The binder, an antibody Fv, covers a patch of strands and adjoining loops on the Ig-like domain of endoglucanase C from Cellulomonas fimi. The heavy chain meets acidic residues and small nonpolar side chains, while the light chain faces a cluster of arginines. All structures and binding effects here are computed, and none comes from experiment.

Target sequence: TAPVVTRQPVDATVALGADATFTAEASGVPAPTVRWQVRAGRGWKDVAGATGTTLTVRATARTDGTRYRAVFTNAAGSVESAVVRLTVE

Starting design: VH: EVQLVESGGGLVQPGGSLRLSCAASGFTSDRYFNHWVRQSPGKGLEWVARIPTRGIFTRYADSVKGRFTISADTSKNTAYLQMNSLRAEDTAIYYCSRSGPRPPLYLEYWGQGTLVTVSS VL: DIQMTQSPILLSASVGDRVTITCRASQDIFNYVAWYQQRTNGSPRLLIYSANRLASGVPSRFSGSRSGTDFTLTISSLQPEDIADYYCQQDYNGLITFGAGTKVEIK

In silico complex, binder last:
């Protein structure tokens, strides 16, 4: 069966220098794989090495305001999570 | 009741400096972003800077980077805007405002504004 | 920078009219839009957040909507106290920008 998101990630507001975590989960048969993407211009880029259900992002001036989503894929299809934003405080 | 009150506006020559204050009272939460937003007749509303009430990360509009500094004194519930190297285009009513910490940053609370005039 | 192109600049309408104000974002900003009212000599007041959520204490004749990058503020039945300037605001990435504003007046 095609993937269905079962846990959506949520926006994070964390202190400068701390780590923000985003978690997403999906069902599907076969069990879907996950990759995380960051918003880049008008498109999305894969976050290197981010293939688990939890993404960790360090809160820095560069990452303030950045947006992420998870993409779950199996042989039956793909689905994207909600988009979330990191805010640094 | 919650309240934000700006002070410190006035007339200043180009190249001069001015410090604005925003006194907050009646807020029970300690997690907000303090913002400065200015309004001029020709440009409408322009966001200037923000500082969290809890934390240290500041942000500035490109138009004021390097010239303005936002700061806060949590013991006095007061935010400040130090404006240096003032230019005629900085002439505006300056409002302080507060938003919650979770994005999107909606400017829910506003002060009455204080007028800054930069003129020879 | 994300631009919010607001129209019209001036809107004249009669009491009781349905009026709409639009903002177009220069890129996809999801639903990260707010609308503000500013009466003469007053401070801005939050009306709508998250594109379509009514702020506390705001009359139900105000509503917001989104279609792609187009955002609309609607007043279902214009009242005399609605004479004001209206601004849209985006906060896609923490660098807030506003539309140029719309003056609403009674003709």
């Amino acid at each position: 069966t095609a993937p269905v998101v079962t846990r959506q990630p949520v926006d994070a507001t964390v202190a400068l220098g701390a780590d923000a975590t985003f978690t997403a989960e999906a069902s599907g048969v076969p069990a879907p794989t996950v990759r995380w993407q960051v918003r880049a211009g008008r498109g999305w880029k894969d976050v290197a090495g981010a293939t688990g259900t939890t993404l960790t992002v360090r809160a820095t001036a560069r990452t303030d305001g950045t947006r992420y989503r998870a993409v779950f894929t199996n042989a039956a299809g793909s689905v994207e999570s909600a988009v979330v934003r990191l805010t640094v405080e | 009741e919650v309240q934000l009150v700006e002070s410190g506006g006035g007339l200043v020559q180009p190249g001069g400096s001015l410090r604005l204050s925003c006194a907050a009272s009646g807020f029970t939460s300690d997690r907000y972003f303090n913002h400065w937003v200015r309004q001029s007749p020709g440009k409408g509303l322009e966001w200037v800077a923000r500082i969290p009430t809890r934390g240290i990360f500041t942000r500035y509009a490109d138009s004021v980077k390097g010239r303005f500094t936002i700061s806060a004194d949590t013991s006095k519930n007061t935010a400040y805007l130090q404006m240096n190297s003032l230019r005629a285009e900085d002439t505006a009513i300056y409002y302080c405002s507060r938003s919650g910490p979770r994005p999107p940053l909606y400017l829910e609370y506003w002060g009455q504004g204080t007028l800054v005039t930069v003129s020879s | 920078d994300i631009q919010m192109t607001q129209s019209p600049i001036l809107l004249s309408a009669s009491v009781g009219d349905r009026v709409t104000i639009t903002c177009r974002a220069s890129q996809d900003i999801f639903n990260y839009v707010a609308w503000y009212q500013q009466r003469t000599n007053g401070s801005p007041r939050l009306l709508i957040y998250s594109a379509n959520r009514l702020a506390s204490g705001v009359p139900s004749r105000f509503s917001g909507s989104r279609s792609g990058t187009d955002f609309t503020l609607t007043i279902s039945s214009l009242q005399p106290e609605d004479i004001a300037d209206y601004y849209c605001q985006q906060d896609y990435n923490g660098l807030i920008t506003f539309g140029a504003g719309t003056k609403v007046e009674i003709k």

Numbering is sequential along each chain. Binder residues are marked heavy or light, and all others belong to the target.

## Variant 1

What happens with light D to S at position 28 and light Y to R at position 32? Light D28 grazes R39, while light Y32 hydrogen-bonds to D11 and packs against R67 and R85.

Prediction: This is a much poorer predicted binder than the starting design, with no reliable pose. An arginine placed beside R67 and R85 may be repelled, though the two changes cannot be separated.

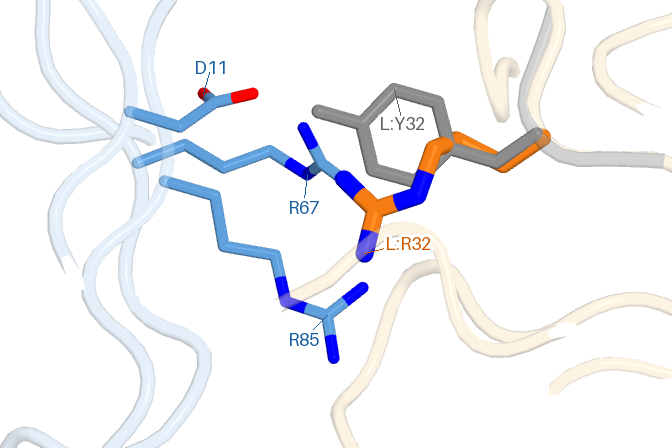
Light Y to R at position 32, overlaid on the earlier pose near D11, R67 and R85, with the old side chain gray, the new one orange and target residues blue. These views use one predicted model apiece and draw its polar contacts as dashes; the description keeps to bonds found in a majority of the models.

## Variant 2

How does heavy R to L at position 50 fare alongside light F to N at position 30? Heavy R50 forms a salt bridge with D64, and light F30 rests on R67 and V83.

Prediction: The changes are computed to be strongly unfavorable, and the binder's placement becomes uncertain. Leucine cannot pair with D64 and asparagine offers little nonpolar surface, so either could be responsible.

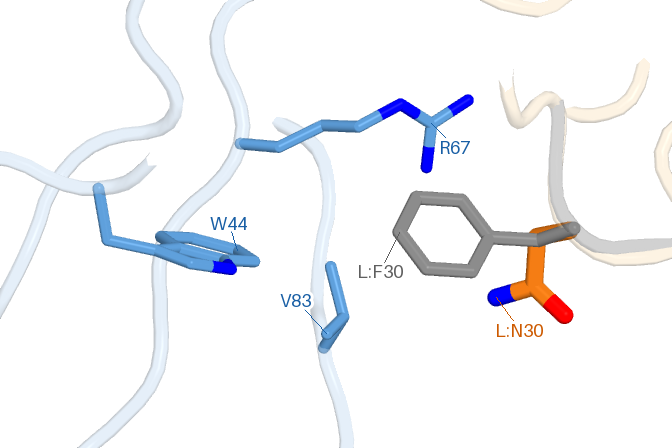
Light F to N at position 30, overlaid on the earlier pose near W44, R67 and V83.

## Variant 3

What does heavy F to N at position 57 do? This CDR-H2 ring lies against L16, A61, D64, V88 and E89.

Prediction: On its own, the change is predicted to destabilize the complex severely, leaving no dependable pose. A small polar side chain probably cannot cover this partly hydrophobic patch.

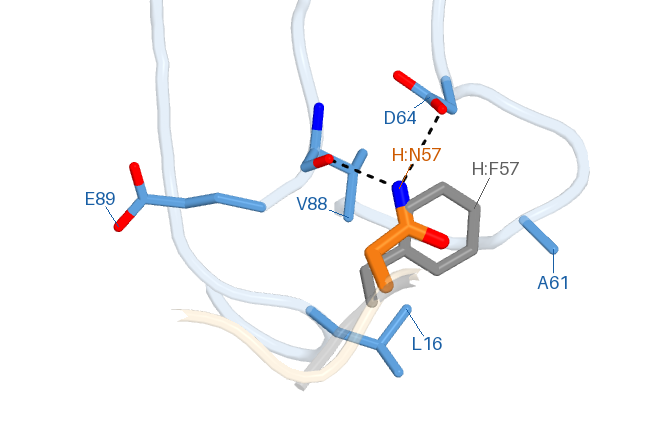
Heavy F to N at position 57, with L16, A61, D64, V88 and E89.

## Variant 4

What follows from heavy P to V at position 101 and light N to H at position 93? Heavy P101, in CDR-H3, makes a backbone hydrogen bond to T13. Light N93 only brushes G65, R67 and R85.

Prediction: The modelled interface improves, making this the best design so far, and both changes carry forward. Heavy V101 keeps the hydrogen bond and also packs against T13, while light H93 stays peripheral. The added packing is a plausible cause, but neither change is tested alone.

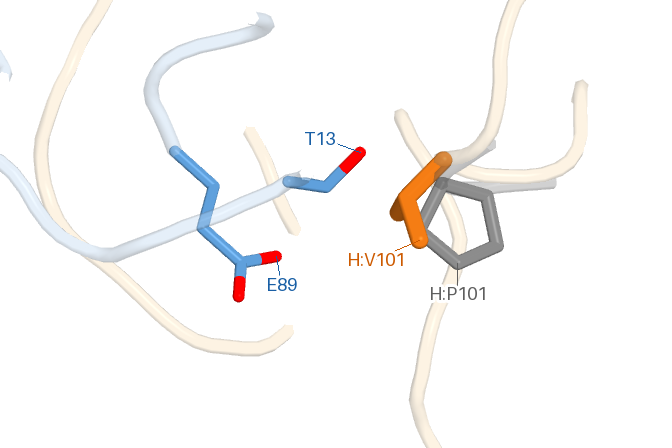
Heavy P to V at position 101, with T13 and E89.

## Variant 5

What about heavy R to H at position 59 with light F to P at position 30? Heavy R59 forms a salt bridge with D64, and light F30 now packs against R39, R67 and V83.

Prediction: Relative to variant 4, the modelled interface deteriorates sharply. Heavy H59 only hydrogen-bonds to D64, and light P30 makes no lasting contact. The salt bridges from heavy R50 to D64 and light D28 to R39 also disappear, suggesting that both chains lose their hold.

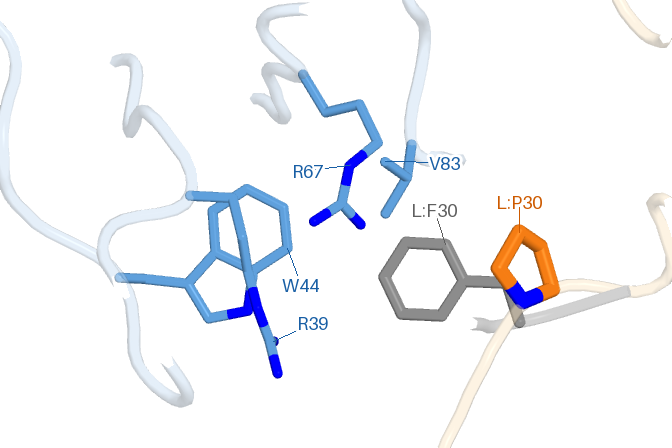
Light F to P at position 30, with R39, W44, R67 and V83.

## Variant 6

What is the effect of heavy N to I at position 34 and light F to E at position 30? Heavy N34 has no stable target contact, whereas light F30 lies on R39, R67 and V83.

Prediction: The pair is predicted to be beneficial and joins the best design so far. Light E30 forms a salt bridge with R67 and still packs against V83. Light Y32 and Y92 gain hydrogen bonds to R67, and light S26 a backbone one to R42, though light D28 loses its bridge to R39. Glutamate plausibly suits this basic surface, but heavy I34, still out of contact, could contribute indirectly.

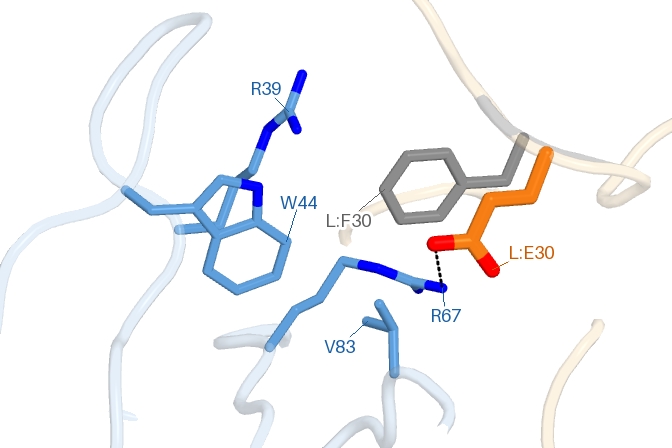
Light F to E at position 30, with R39, W44, R67 and V83.

## Variant 7

How does the complex respond to heavy I to K at position 56? The isoleucine packs against L16.

Prediction: The change is predicted to be neutral, and variant 6 remains the best design so far. The lysine leaves L16 and only skims E89. This isoleucine's contact appears dispensable, perhaps because heavy F57 also covers L16.

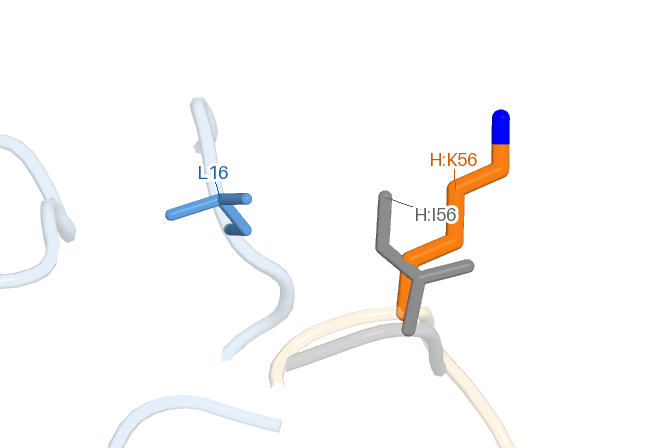
Heavy I to K at position 56, with L16.

## Variant 8

What comes of heavy F to W at position 57 and light E to G at position 30? Heavy F57 covers L16, A61, D64, V88 and E89, while light E30 pairs with R67 and touches V83.

Prediction: A far poorer predicted binder results. Heavy W57 keeps most of the packing and hydrogen-bonds to D64. Light G30 loses its contacts, and light Y92 loses a hydrogen bond to R67. Glycine is the likelier cause, though the larger ring may also carry a cost.

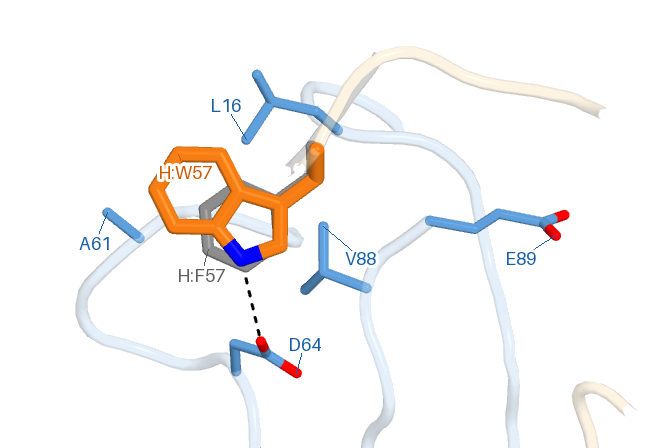
Heavy F to W at position 57, with L16, A61, D64, V88 and E89.

## Variant 9

What if heavy R to H at position 59 is paired with heavy L to E at position 105? Heavy R59 bridges to D64, and heavy L105 lies just within reach of R85.

Prediction: The combination is computed to be highly unfavorable, and no trustworthy pose emerges. Shorter and mostly uncharged, histidine probably partners D64 poorly, as variant 5 also suggests. The glutamate's share is unknown.

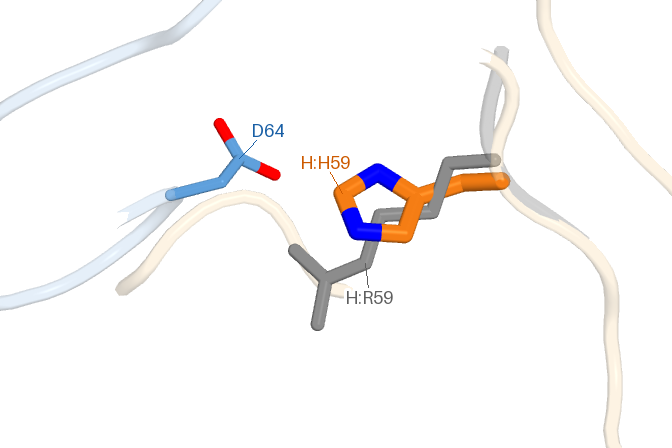
Heavy R to H at position 59, overlaid on the earlier pose near D64.

## Variant 10

How do heavy F to Y at position 33 and light D to T at position 91 fare? In the starting design, heavy F33 packs against T87 and E89. Light D91 holds R85 through a salt bridge and a backbone hydrogen bond.

Prediction: Together they are predicted to be strongly deleterious, with the pose left unresolved. Threonine lacks the charge to pair with R85, and the tyrosine's hydroxyl might also crowd the interface.

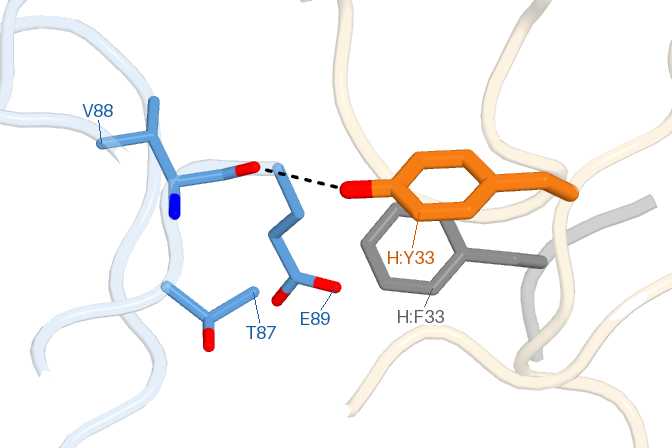
Heavy F to Y at position 33, with T87, V88 and E89.

## Variant 11

What happens with light Y to E at position 92? This CDR-L3 tyrosine packs against and hydrogen-bonds to R67, and makes backbone hydrogen bonds to R67 and R85.

Prediction: Computed binding is essentially unchanged, so the tyrosine stays. Light E92 forms a salt bridge with R67, while light Y32 shifts from R67 toward D11 and R85. The new charge pair seems to roughly offset the lost contacts.

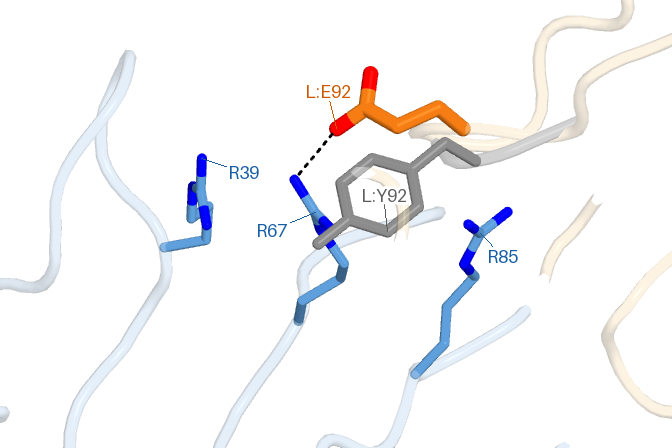
Light Y to E at position 92, with R39, R67 and R85.

## Variant 12

What does light Y to W at position 32 do? This CDR-L1 tyrosine now packs against R67 and hydrogen-bonds to it.

Prediction: The variant is a better predicted binder and becomes the best design so far. Light W32 spans R67, V83 and R85, and light Y92 gains packing and a hydrogen bond with R39. The broad ring probably suits the flat arginine groups and the valine, enough to outweigh the loss of light E30's salt bridge and the tyrosines' hydrogen bonds to R67.

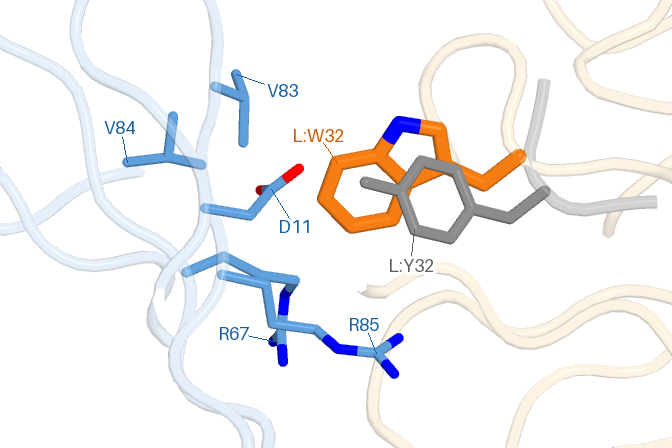
Light Y to W at position 32, with D11, R67, V83, V84 and R85.

## Variant 13

What about heavy I to L at position 56 with light E to D at position 30? Heavy I56 touches L16, and light E30 now just packs against V83.

Prediction: The modelled interface deteriorates greatly from variant 12. Heavy L56 leaves L16 and barely reaches E89, while light D30 has no persistent contact. Light W32 loses V83 and light Y92 loses R39. Since losing the L16 contact is tolerated in variant 7, the shorter aspartate is the likelier cause.

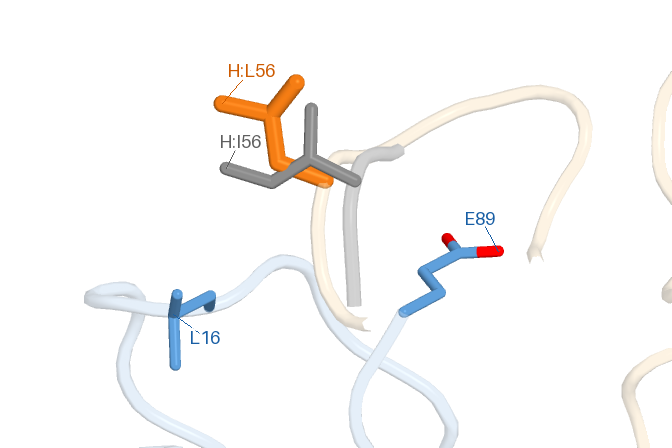
Heavy I to L at position 56, with L16 and E89.

## Variant 14

What follows from light E to D at position 30 and light D to S at position 91? Light E30 rests on V83, and light D91 has its salt bridge and backbone hydrogen bond to R85.

Prediction: These changes are predicted to destabilize the complex substantially, and no convincing pose is found. Aspartate may fall short of V83, and serine cannot balance R85's charge.

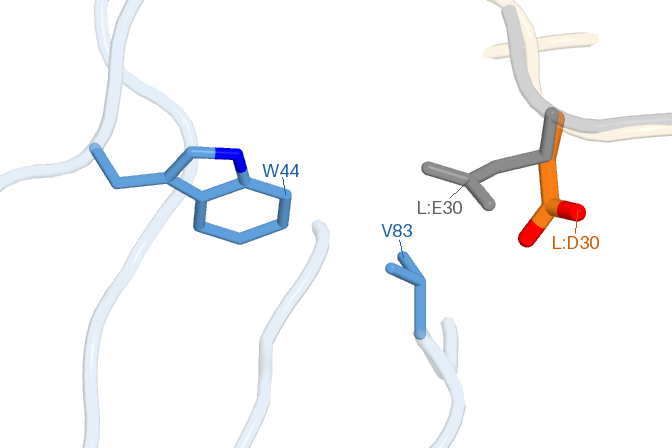
Light E to D at position 30, overlaid on the earlier pose near W44 and V83.

## Variant 15

How does light D to Y at position 91 fare with light Y to L at position 92? Light D91 pairs with R85. Light Y92 packs against R39 and R67, hydrogen-bonds to R39, and makes a backbone hydrogen bond to R85.

Prediction: The pair is computed to be very unfavorable. Light Y91 keeps the backbone bond to R85, packs against it and hydrogen-bonds to T87, while light L92 scarcely touches R67 and R85. Light D28 and E30 gain salt bridges, but these apparently cannot replace the R85 bridge, the tyrosine's packing and lost contacts with R42 and V83.

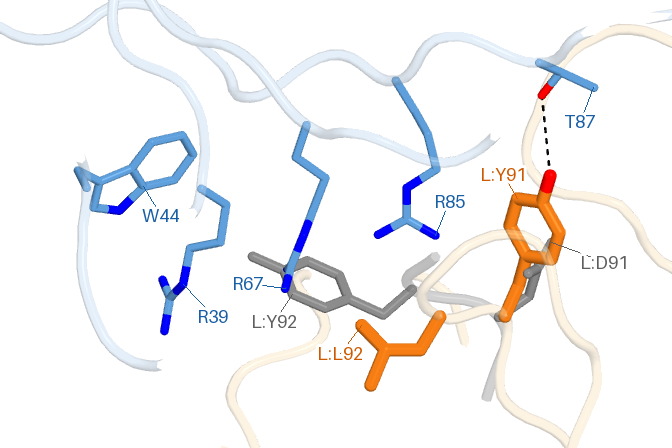
Light Y to L at position 92 and D to Y at position 91, with R39, W44, R67, R85 and T87.

## The resulting design

Variant 12 is the overall best, a far better predicted binder than the start, with a confidently modelled interface. It carries heavy I34 and V101 and light E30, W32 and H93.

Final design: VH: EVQLVESGGGLVQPGGSLRLSCAASGFTSDRYFIHWVRQSPGKGLEWVARIPTRGIFTRYADSVKGRFTISADTSKNTAYLQMNSLRAEDTAIYYCSRSGVRPPLYLEYWGQGTLVTVSS VL: DIQMTQSPILLSASVGDRVTITCRASQDIENWVAWYQQRTNGSPRLLIYSANRLASGVPSRFSGSRSGTDFTLTISSLQPEDIADYYCQQDYHGLITFGAGTKVEIK

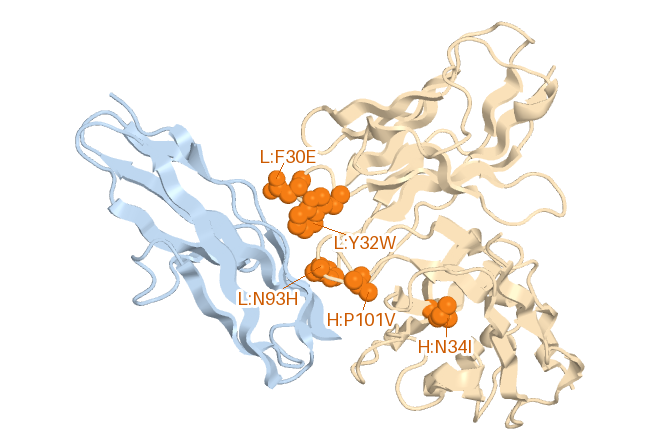
The whole final complex, with the target pale blue, the binder pale orange and side chains that differ from the start as orange spheres.

## What does this target want?

On the heavy chain, the predictions favor phenylalanine at 57 over L16, A61 and V88, arginines at 50 and 59 facing D64, and valine at 101 against T13. Heavy R31 pairing with E89 and heavy F33 on T87 complete this side, while heavy 56 tolerates lysine.

On the light chain, they favor tryptophan at 32 across R67, V83 and R85, aspartate at 91 for R85, and a side chain at 30 that reaches V83, preferably glutamate. Tyrosine and glutamate do about equally well at light 92, compared before light W32 is introduced.

They disfavor asparagine at heavy 57 and, less certainly because these changes come in pairs, short side chains at light 30, arginine at light 32, and removing the charges that meet D64 and R85.